# Tuning a minibinder against a Tersicoccus metal-dependent hydrolase

A helical tryptophan marked the binding site on the metal-dependent hydrolase from Tersicoccus sp. Bi-70, a surface that mixed hydrophobic side chains with many arginines.

Target sequence: MRRSARRRRTISAVWQDGRIVVSVPASGTAAQEKAWVETMVARLTAQRDRQATEHGPEGLVARAEALSRRHLSGRARPTSIRWVANQSTRWGSATPSRGTIRLSTQLQGMPDWVIDYVLLHELAHLIEAGHGPRFQALLAGYPRLAEAKAFLEGASFAARRGLTGEHAED

Starting sequence of the 76-residue minibinder: MLWIRVINENGDEEYVRVRRFDREGLIAEFVFPRDFADGRFVLELLPPLNQYRPVSAEVELDDDEARVRVRLAPLQ

The two are predicted to dock like this:
């Protein structure tokens, strides 16, 4: 099987505040490049602020590693985790052959223990493909398993019926 | 484990595990899906990798994947 010819390019790296790397393929003028970088830095900052508000101070990947260590003996070693919009039929999915995990953006804003359940579920699929006894055994130690499943069933029900539950408590 | 975040022009984001980190040469290697490299993209070094600054990057593309090697330097 022939692969396409490799194409190599050096990309610009912009450093800011130790946490943000902006890489822009070389194109356009220096002013255009600067404007693009400034736009993306602002976007990253806004995303970081929203993420901290919705998920707490721990990053998604740190939580995934902790879940794998705590519940899966470190056996789940994903290569990537992606937030995906427009995945209305699934809260998450895994591609074991590539080690990739996809999480629905609809999870953003849900309690951490619900998001952690979905993440653990997909991490477990990197080890066991089906939902049989071996897979269920991987999840059995998660302390809020039943609660998380019920929450997501309720969320799915509300979404299918167009319900919005509003209340004043914090 | 060492991770980076990739963000495309549409604002889609993916967390990608570093496949190999050469501590002597300070080169981090990772791979993400080809479609994230169709246009401009942003790489963010996540802790603890963010103790370094990126110097340069090379990207190799094939039908399925973008392979990236980032050369790093100490923050000093």
């Amino acid at each position: 099987m022939r692969r396409s010819a490799r194409r190599r390019r050096t990309i610009s790296a912009v450093w800011q505040d130790g946490r943000i790397v902006v890489s822009v393929p070389a194109s356009g003028t220096a002013a255009q490049e600067k404007a693009w970088v400034e736009t993306m830095v602002a976007r990253l900052t806004a995303q970081r602020d929203r993420q901290a508000t919705e998920h707490g101070p721990e990053g998604l990947v740190a939580r995934a590693e902790a879940l794998s260590r705590r519940h899966l003996s470190g056996r789940a070693r994903p290569t990537s985790i992606r937030w995906v919009a427009n995945q209305s039929t699934r809260w998450g999915s895994a591609t074991p052959s590539r080690g990739t995990i996809r999480l629905s953006t609809q999870l953003q804003g849900m309690p951490d223990w619900v998001i952690d359940y979905v993440l653990l579920h997909e991490l477990a699929h990197l080890i066991e493909a089906g939902h049989g006894p071996r897979f269920q055994a991987l999840l059995a130690g998660y302390p809020r398993l039943a609660e998380a499943k019920a929450f997501l069933e309720g969320a799915s029900f509300a979404a299918r019926r167009g319900l919005t539950g509003e209340h004043a408590e914090d | 484990m060492l991770w980076i975040r990739v963000i495309n022009e549409n604002g889609d984001e993916e967390y990608v595990r570093v496949r190999r980190f050469d501590r002597e040469g300070l080169i981090a290697e990772f791979v993400f899906p080809r479609d994230f490299a169709d246009g401009r993209f942003v790489l963010e070094l996540l802790p603890p990798l963010n103790q370094y600054r990126p110097v340069s990057a090379e990207v190799e593309l094939d039908d399925d994947e973008a392979r990236v090697r980032v050369r790093l330097a100490p923050l000093q």

All structures and effects on binding described here were computed, and none was tested experimentally. Each design added substitutions to the best sequence so far, called the working design.

## Design 1: Y15L/R40I

Binder Tyr15 lay against target Leu60 and Val61, hydrogen-bonded to Gln51 and paired its backbone with Ile81. Binder Arg40 rested on the target's helical tryptophan, Trp36. Together, the substitutions greatly decreased predicted affinity and were dropped.

The binder could no longer be placed reliably. Both replacements removed reach and hydrogen-bonding groups, so either could have been responsible.

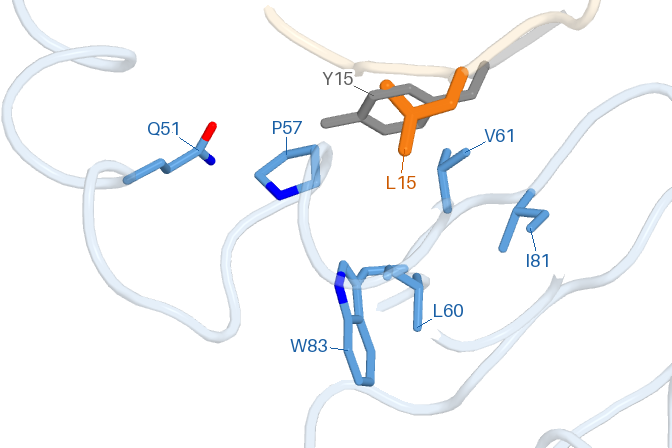
Y15L is shown with the old side chain gray, the new one orange and target residues blue, including Gln51, Leu60, Val61 and Ile81. Dashes in these pictures mark polar contacts in a single prediction; the text goes by what most predictions agree on, which may be fewer bonds.

## Design 2: E13D

Binder Glu13, on strand 2, touched target Trp83. Shortening it to aspartate seemed to hurt predicted binding, so glutamate stayed.

No dependable binding arrangement emerged. Aspartate preserved the charge, suggesting that reach or strand preference mattered.

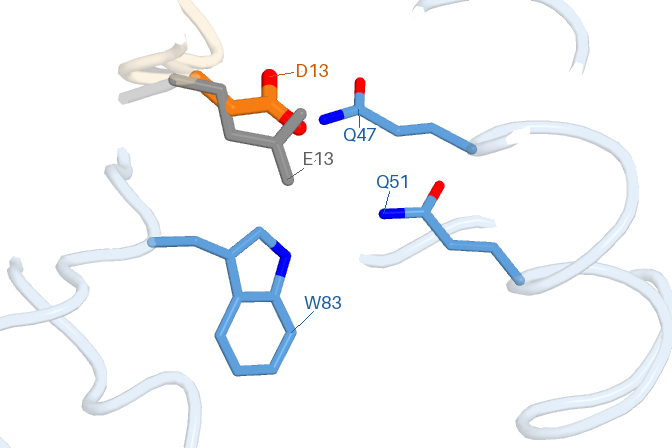
E13D is shown with target Gln47, Gln51 and Trp83.

## Design 3: E58N/E60D

On binder strand 6, Glu58 grazed target Arg9, and Glu60 formed a salt bridge with target Arg8. My read of the prediction was that the pair probably made no real difference, and it was not kept.

Asn58 brushed target Thr10, while Asp60 lay against target Arg7. Another acid may have served equally well beside this run of arginines.

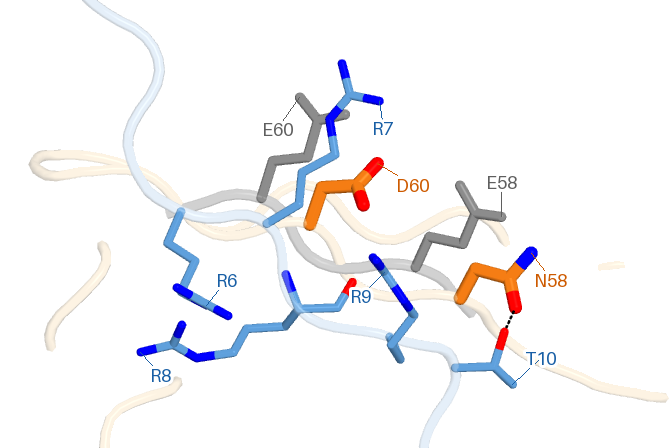
E58N/E60D is shown with target Arg6 through Thr10.

## Design 4: I7T

Binder Ile7, on strand 1, packed against target Leu44. Introduced into the working design, I7T produced a gain in predicted binding and was carried forward.

Thr7 kept that contact and hydrogen-bonded to target Arg48. Its methyl and hydroxyl groups plausibly suited this boundary between greasy and charged surface. Binder Glu13 also traded packing on target Trp83 for a hydrogen bond to Gln47 and a salt bridge with Arg48, while binder Val70 met target Ile20.

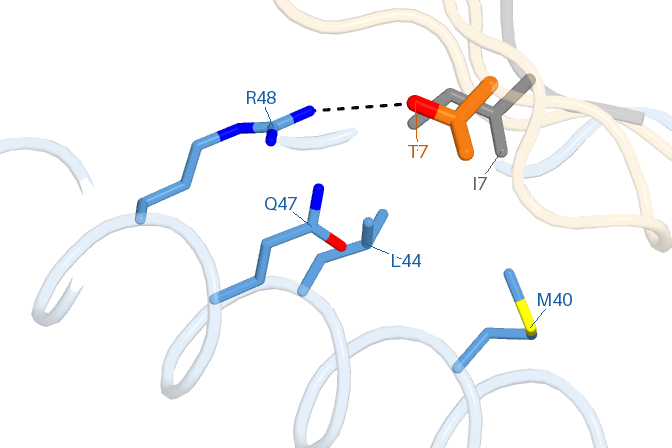
I7T is shown with target Met40, Leu44, Gln47 and Arg48.

## Design 5: P47Q

Binder Pro47 sat in a loop without lasting target contact. Changing it to glutamine decreased predicted affinity, and the substitution was set aside.

Gln47 found no steady partner either, although binder Met1 gained contact with target Arg77. The contacts did not explain the loss; proline may have stiffened the loop.

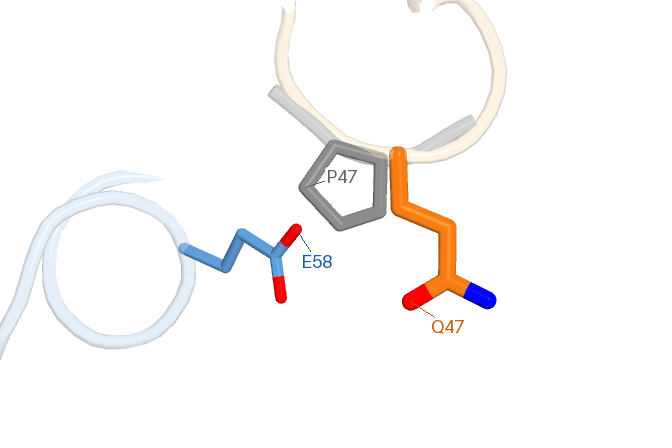
P47Q is shown with target Glu58.

## Design 6: L43I

Binder Leu43, on strand 5, paired its backbone with target Ile20 and touched both Ile20 and Val22. Isoleucine seemed to do nothing for predicted binding and was not adopted.

Ile43 lost target Val22 but preserved its interactions with Ile20, which may have been sufficient.

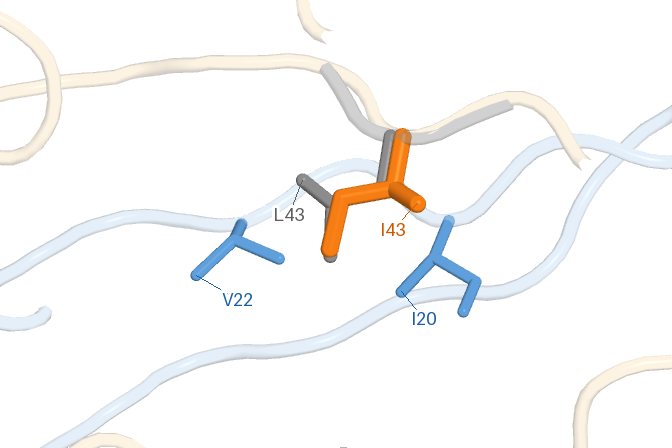
L43I is shown with target Ile20 and Val22.

## Design 7: R17Q/E65T

Binder Arg17 lay against target Thr79 and the like-charged Arg77, hydrogen-bonding to the backbone from Arg77 to Thr79. Binder Glu65 formed a salt bridge with target Arg98. I read the prediction as a probable loss in affinity, and both substitutions were discarded.

Gln17 retained only backbone pairing with target Thr79, and Thr65 scarcely reached target Arg98. Either loss could have explained the result.

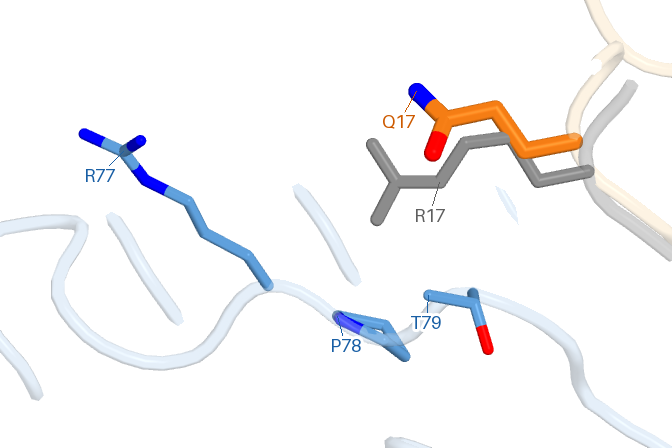
R17Q is shown with target Arg77, Pro78 and Thr79.

## Design 8: E60Q

Binder Glu60 now rested against target Arg8. Introducing glutamine produced a loss in modelled binding, so glutamate remained.

Gln60 still touched that arginine. Since aspartate had been tolerated in design 3, the missing negative charge was the likely cause.

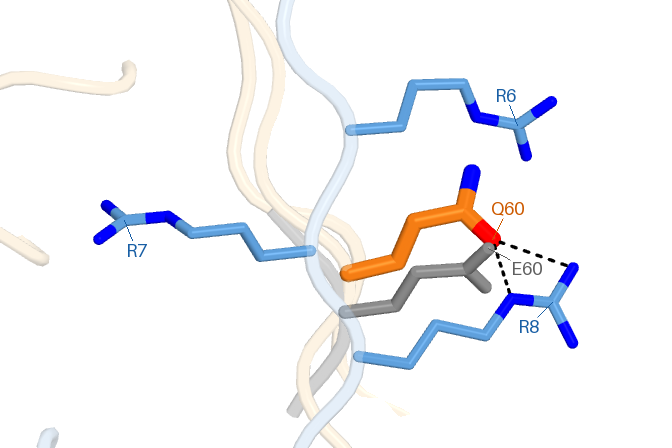
E60Q is shown with target Arg6, Arg7 and Arg8.

## Design 9: N8Y/P47Q

Binder Asn8, on strand 1, only skimmed target Met40, and binder Pro47 had no steady partner. The paired substitutions increased predicted affinity, and both entered the working design.

Tyr8 packed against target Arg82, while Gln47 remained unengaged. Binder Asp12 replaced Asp35 in a salt bridge to that arginine and hydrogen-bonded to the backbone of target Ala85. Binder Asp38 paired with target Arg9. Because P47Q alone had fared worse, N8Y probably supplied the gain, perhaps by offering an aromatic face to arginine's flat, charged group.

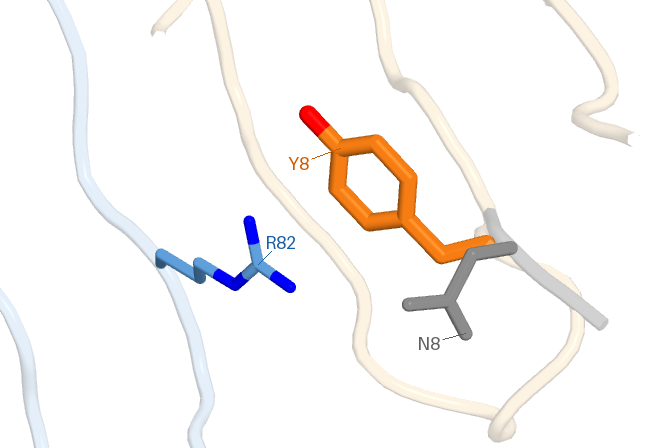
N8Y is shown with target Arg82.

## Design 10: L43F/D63Y

Binder Leu43 contacted target Ile20 and Val22, whereas binder Asp63, in a loop, had no persistent contact. The substitutions seemed to leave predicted binding unchanged, and neither was kept.

Phe43 touched target Val22 and shifted its backbone pairing to Val21, while Tyr63 reached target Arg3. A backbone bond formed between binder Ala57 and target Ile11 as another broke between binder Gly39 and target Val24. Such exchanges may have cancelled out.

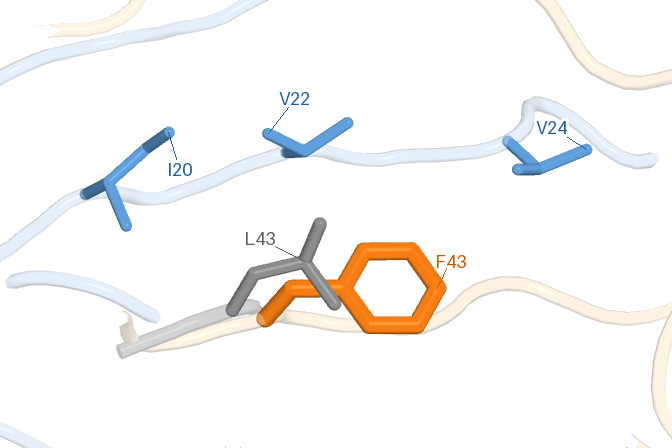
L43F is shown with target Ile20, Val22 and Val24.

## Design 11: Y8L/E14D

Binder Tyr8 and Glu14 both touched target Arg82; Glu14 formed a salt bridge with it and a hydrogen bond to target Ser80. My reading of the model was a probable loss in affinity, so the pair was dropped.

Leu8 and Asp14 still met target Arg82, and the salt bridge survived, but contact with Ser80 disappeared. The missing ring, the shorter acid or both could have mattered.

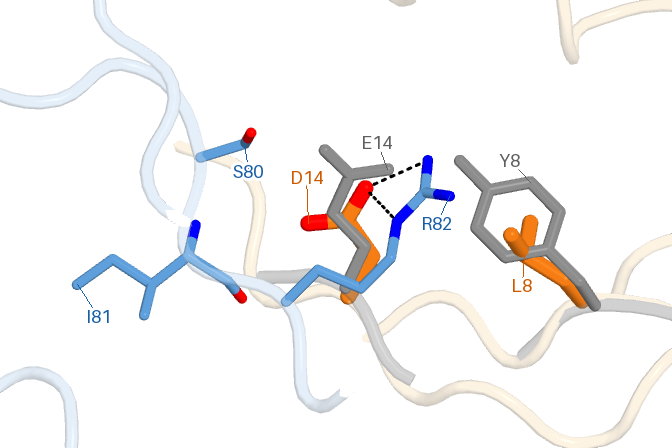
Y8L/E14D is shown with target Ser80, Ile81 and Arg82.

## Design 12: V70A

Binder Val70, on strand 7, leaned on target Ile20. In the working design, V70A produced no net change in predicted binding and was not retained.

Ala70 hardly reached that isoleucine. The contact may have been dispensable, or offset by gains such as a salt bridge from binder Glu60 to target Arg8.

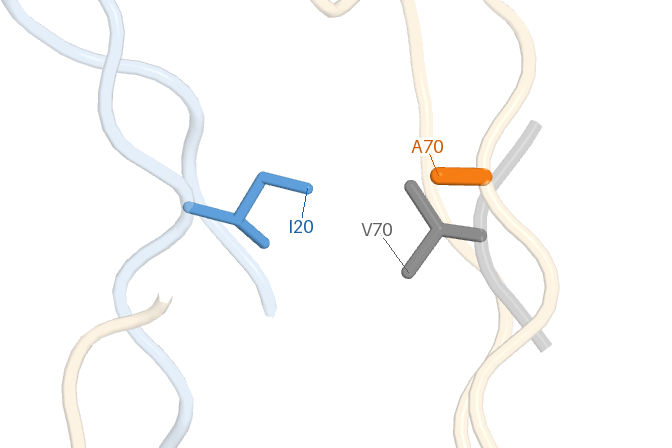
V70A is shown with target Ile20.

## Design 13: R40K

Binder Arg40 lay against target Ser23 and Trp36. Lysine did not appreciably alter predicted affinity, so arginine stayed.

Lys40 made the same contacts, suggesting that either long, positively charged side chain could lie beside the aromatic ring.

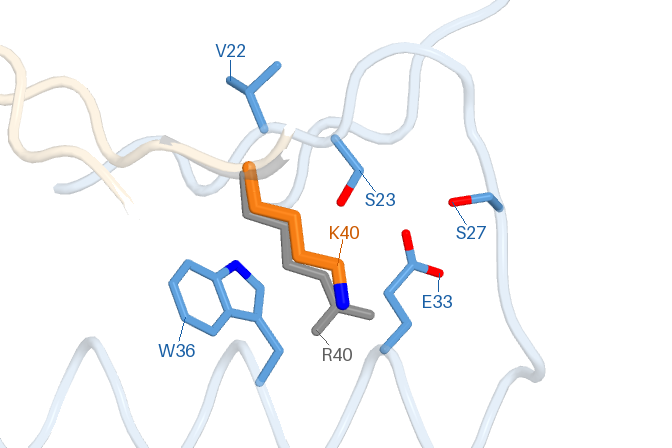
R40K is shown with target residues including Ser23, Glu33 and Trp36.

## Design 14: D35N

Binder Asp35, in a loop, had no stable target contact by this stage. Changing it to asparagine seemed to help predicted binding, and the substitution was carried forward.

Asn35 also lacked a partner, so direct contacts did not explain the gain. Elsewhere, binder Tyr15 hydrogen-bonded to the backbone of target Pro57, and binder Asp12 and Glu58 met target Val84 and Arg8, respectively. Other contacts were lost, but a subtle repositioning may have helped overall.

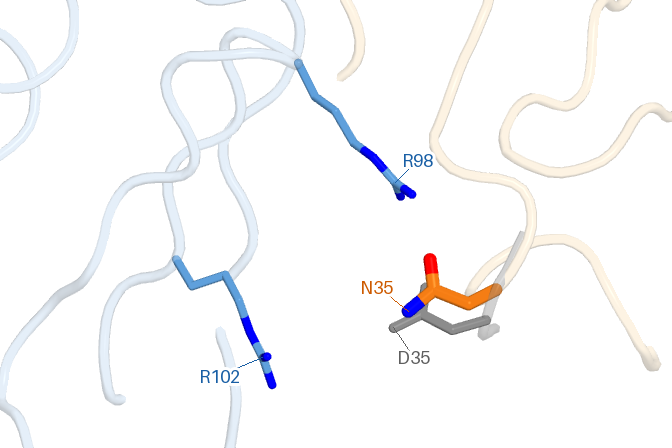
D35N is shown with target Arg98 and Arg102.

## Design 15: V42T

Binder Val42, on strand 5, nestled among target Arg19, Val21, Met40 and Leu44. I read the prediction for threonine as a probable loss in affinity, and valine stayed.

Thr42 lost target Arg19 but kept the hydrophobic neighbours. Its shape resembled valine's, so the likely cost was burying a hydroxyl without a hydrogen-bond partner. Binder Thr7, by contrast, had found one.

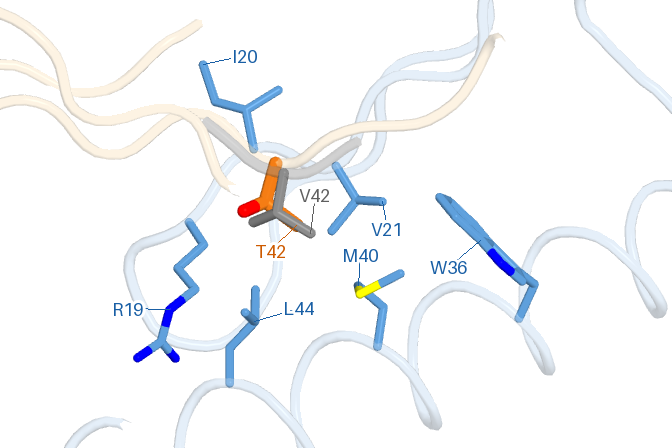
V42T is shown with target residues including Arg19, Val21, Met40 and Leu44.

## Design 16: V42T/L43I

Binder Val42 occupied that same patch, while binder Leu43 touched target Ile20 and Val22. Introduced together, the substitutions produced a loss in predicted binding and were discarded.

Thr42 again lost target Arg19, and Ile43 lost target Val22. The earlier single substitutions pointed to V42T as the likelier cause.

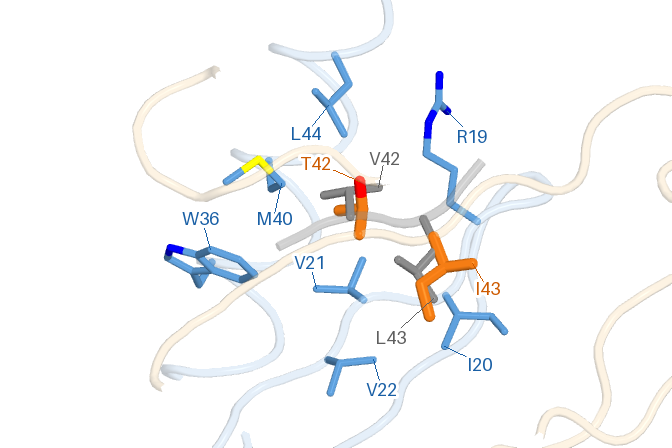
V42T/L43I is shown with target Arg19 through Val22, Trp36, Met40 and Leu44.

## The resulting binder

Design 14 was the overall best. It carried I7T/N8Y/D35N/P47Q and was predicted to bind far better than the starting design.

Final sequence: MLWIRVTYENGDEEYVRVRRFDREGLIAEFVFPRNFADGRFVLELLQPLNQYRPVSAEVELDDDEARVRVRLAPLQ

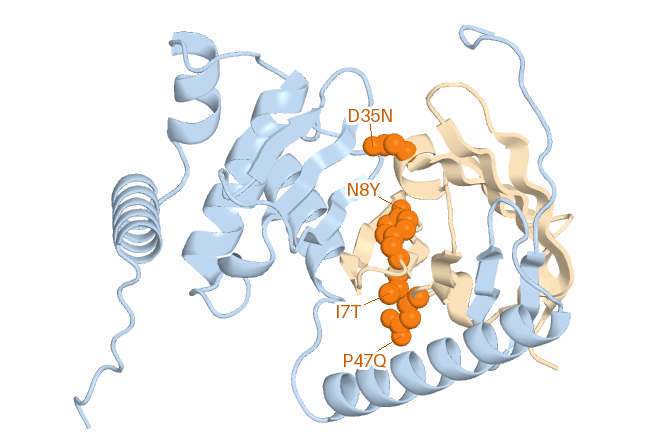
The final complex is shown with the target pale blue, the binder pale orange and side chains differing from the start as orange spheres.

## What this target wanted from a binder

The predictions favored a binder that paired backbones with the target's strands: binder positions 13, 15 and 17 with target Trp83, Ile81 and Thr79, and binder positions 39, 41 and 43 with target Val24, Val22 and Ile20.

On that framework, they favored nonpolar valine at binder position 42, a small hydrogen-bonding side chain at 7 and probably an aromatic ring at 8, against target Arg82. Acids suited the target's arginines, particularly glutamate at binder position 13 and a negative charge at 60, although neutral asparagine was preferred at 35. Binder position 40 accepted arginine or lysine beside target Trp36, and position 43 tolerated several hydrophobic shapes.

The predictions argued against shortening binder Glu13, neutralizing Glu60, placing a hydroxyl at 42 or introducing P47Q alone. Keeping binder Glu14, Tyr15 and Arg17 also looked prudent, though each had been replaced only alongside another substitution.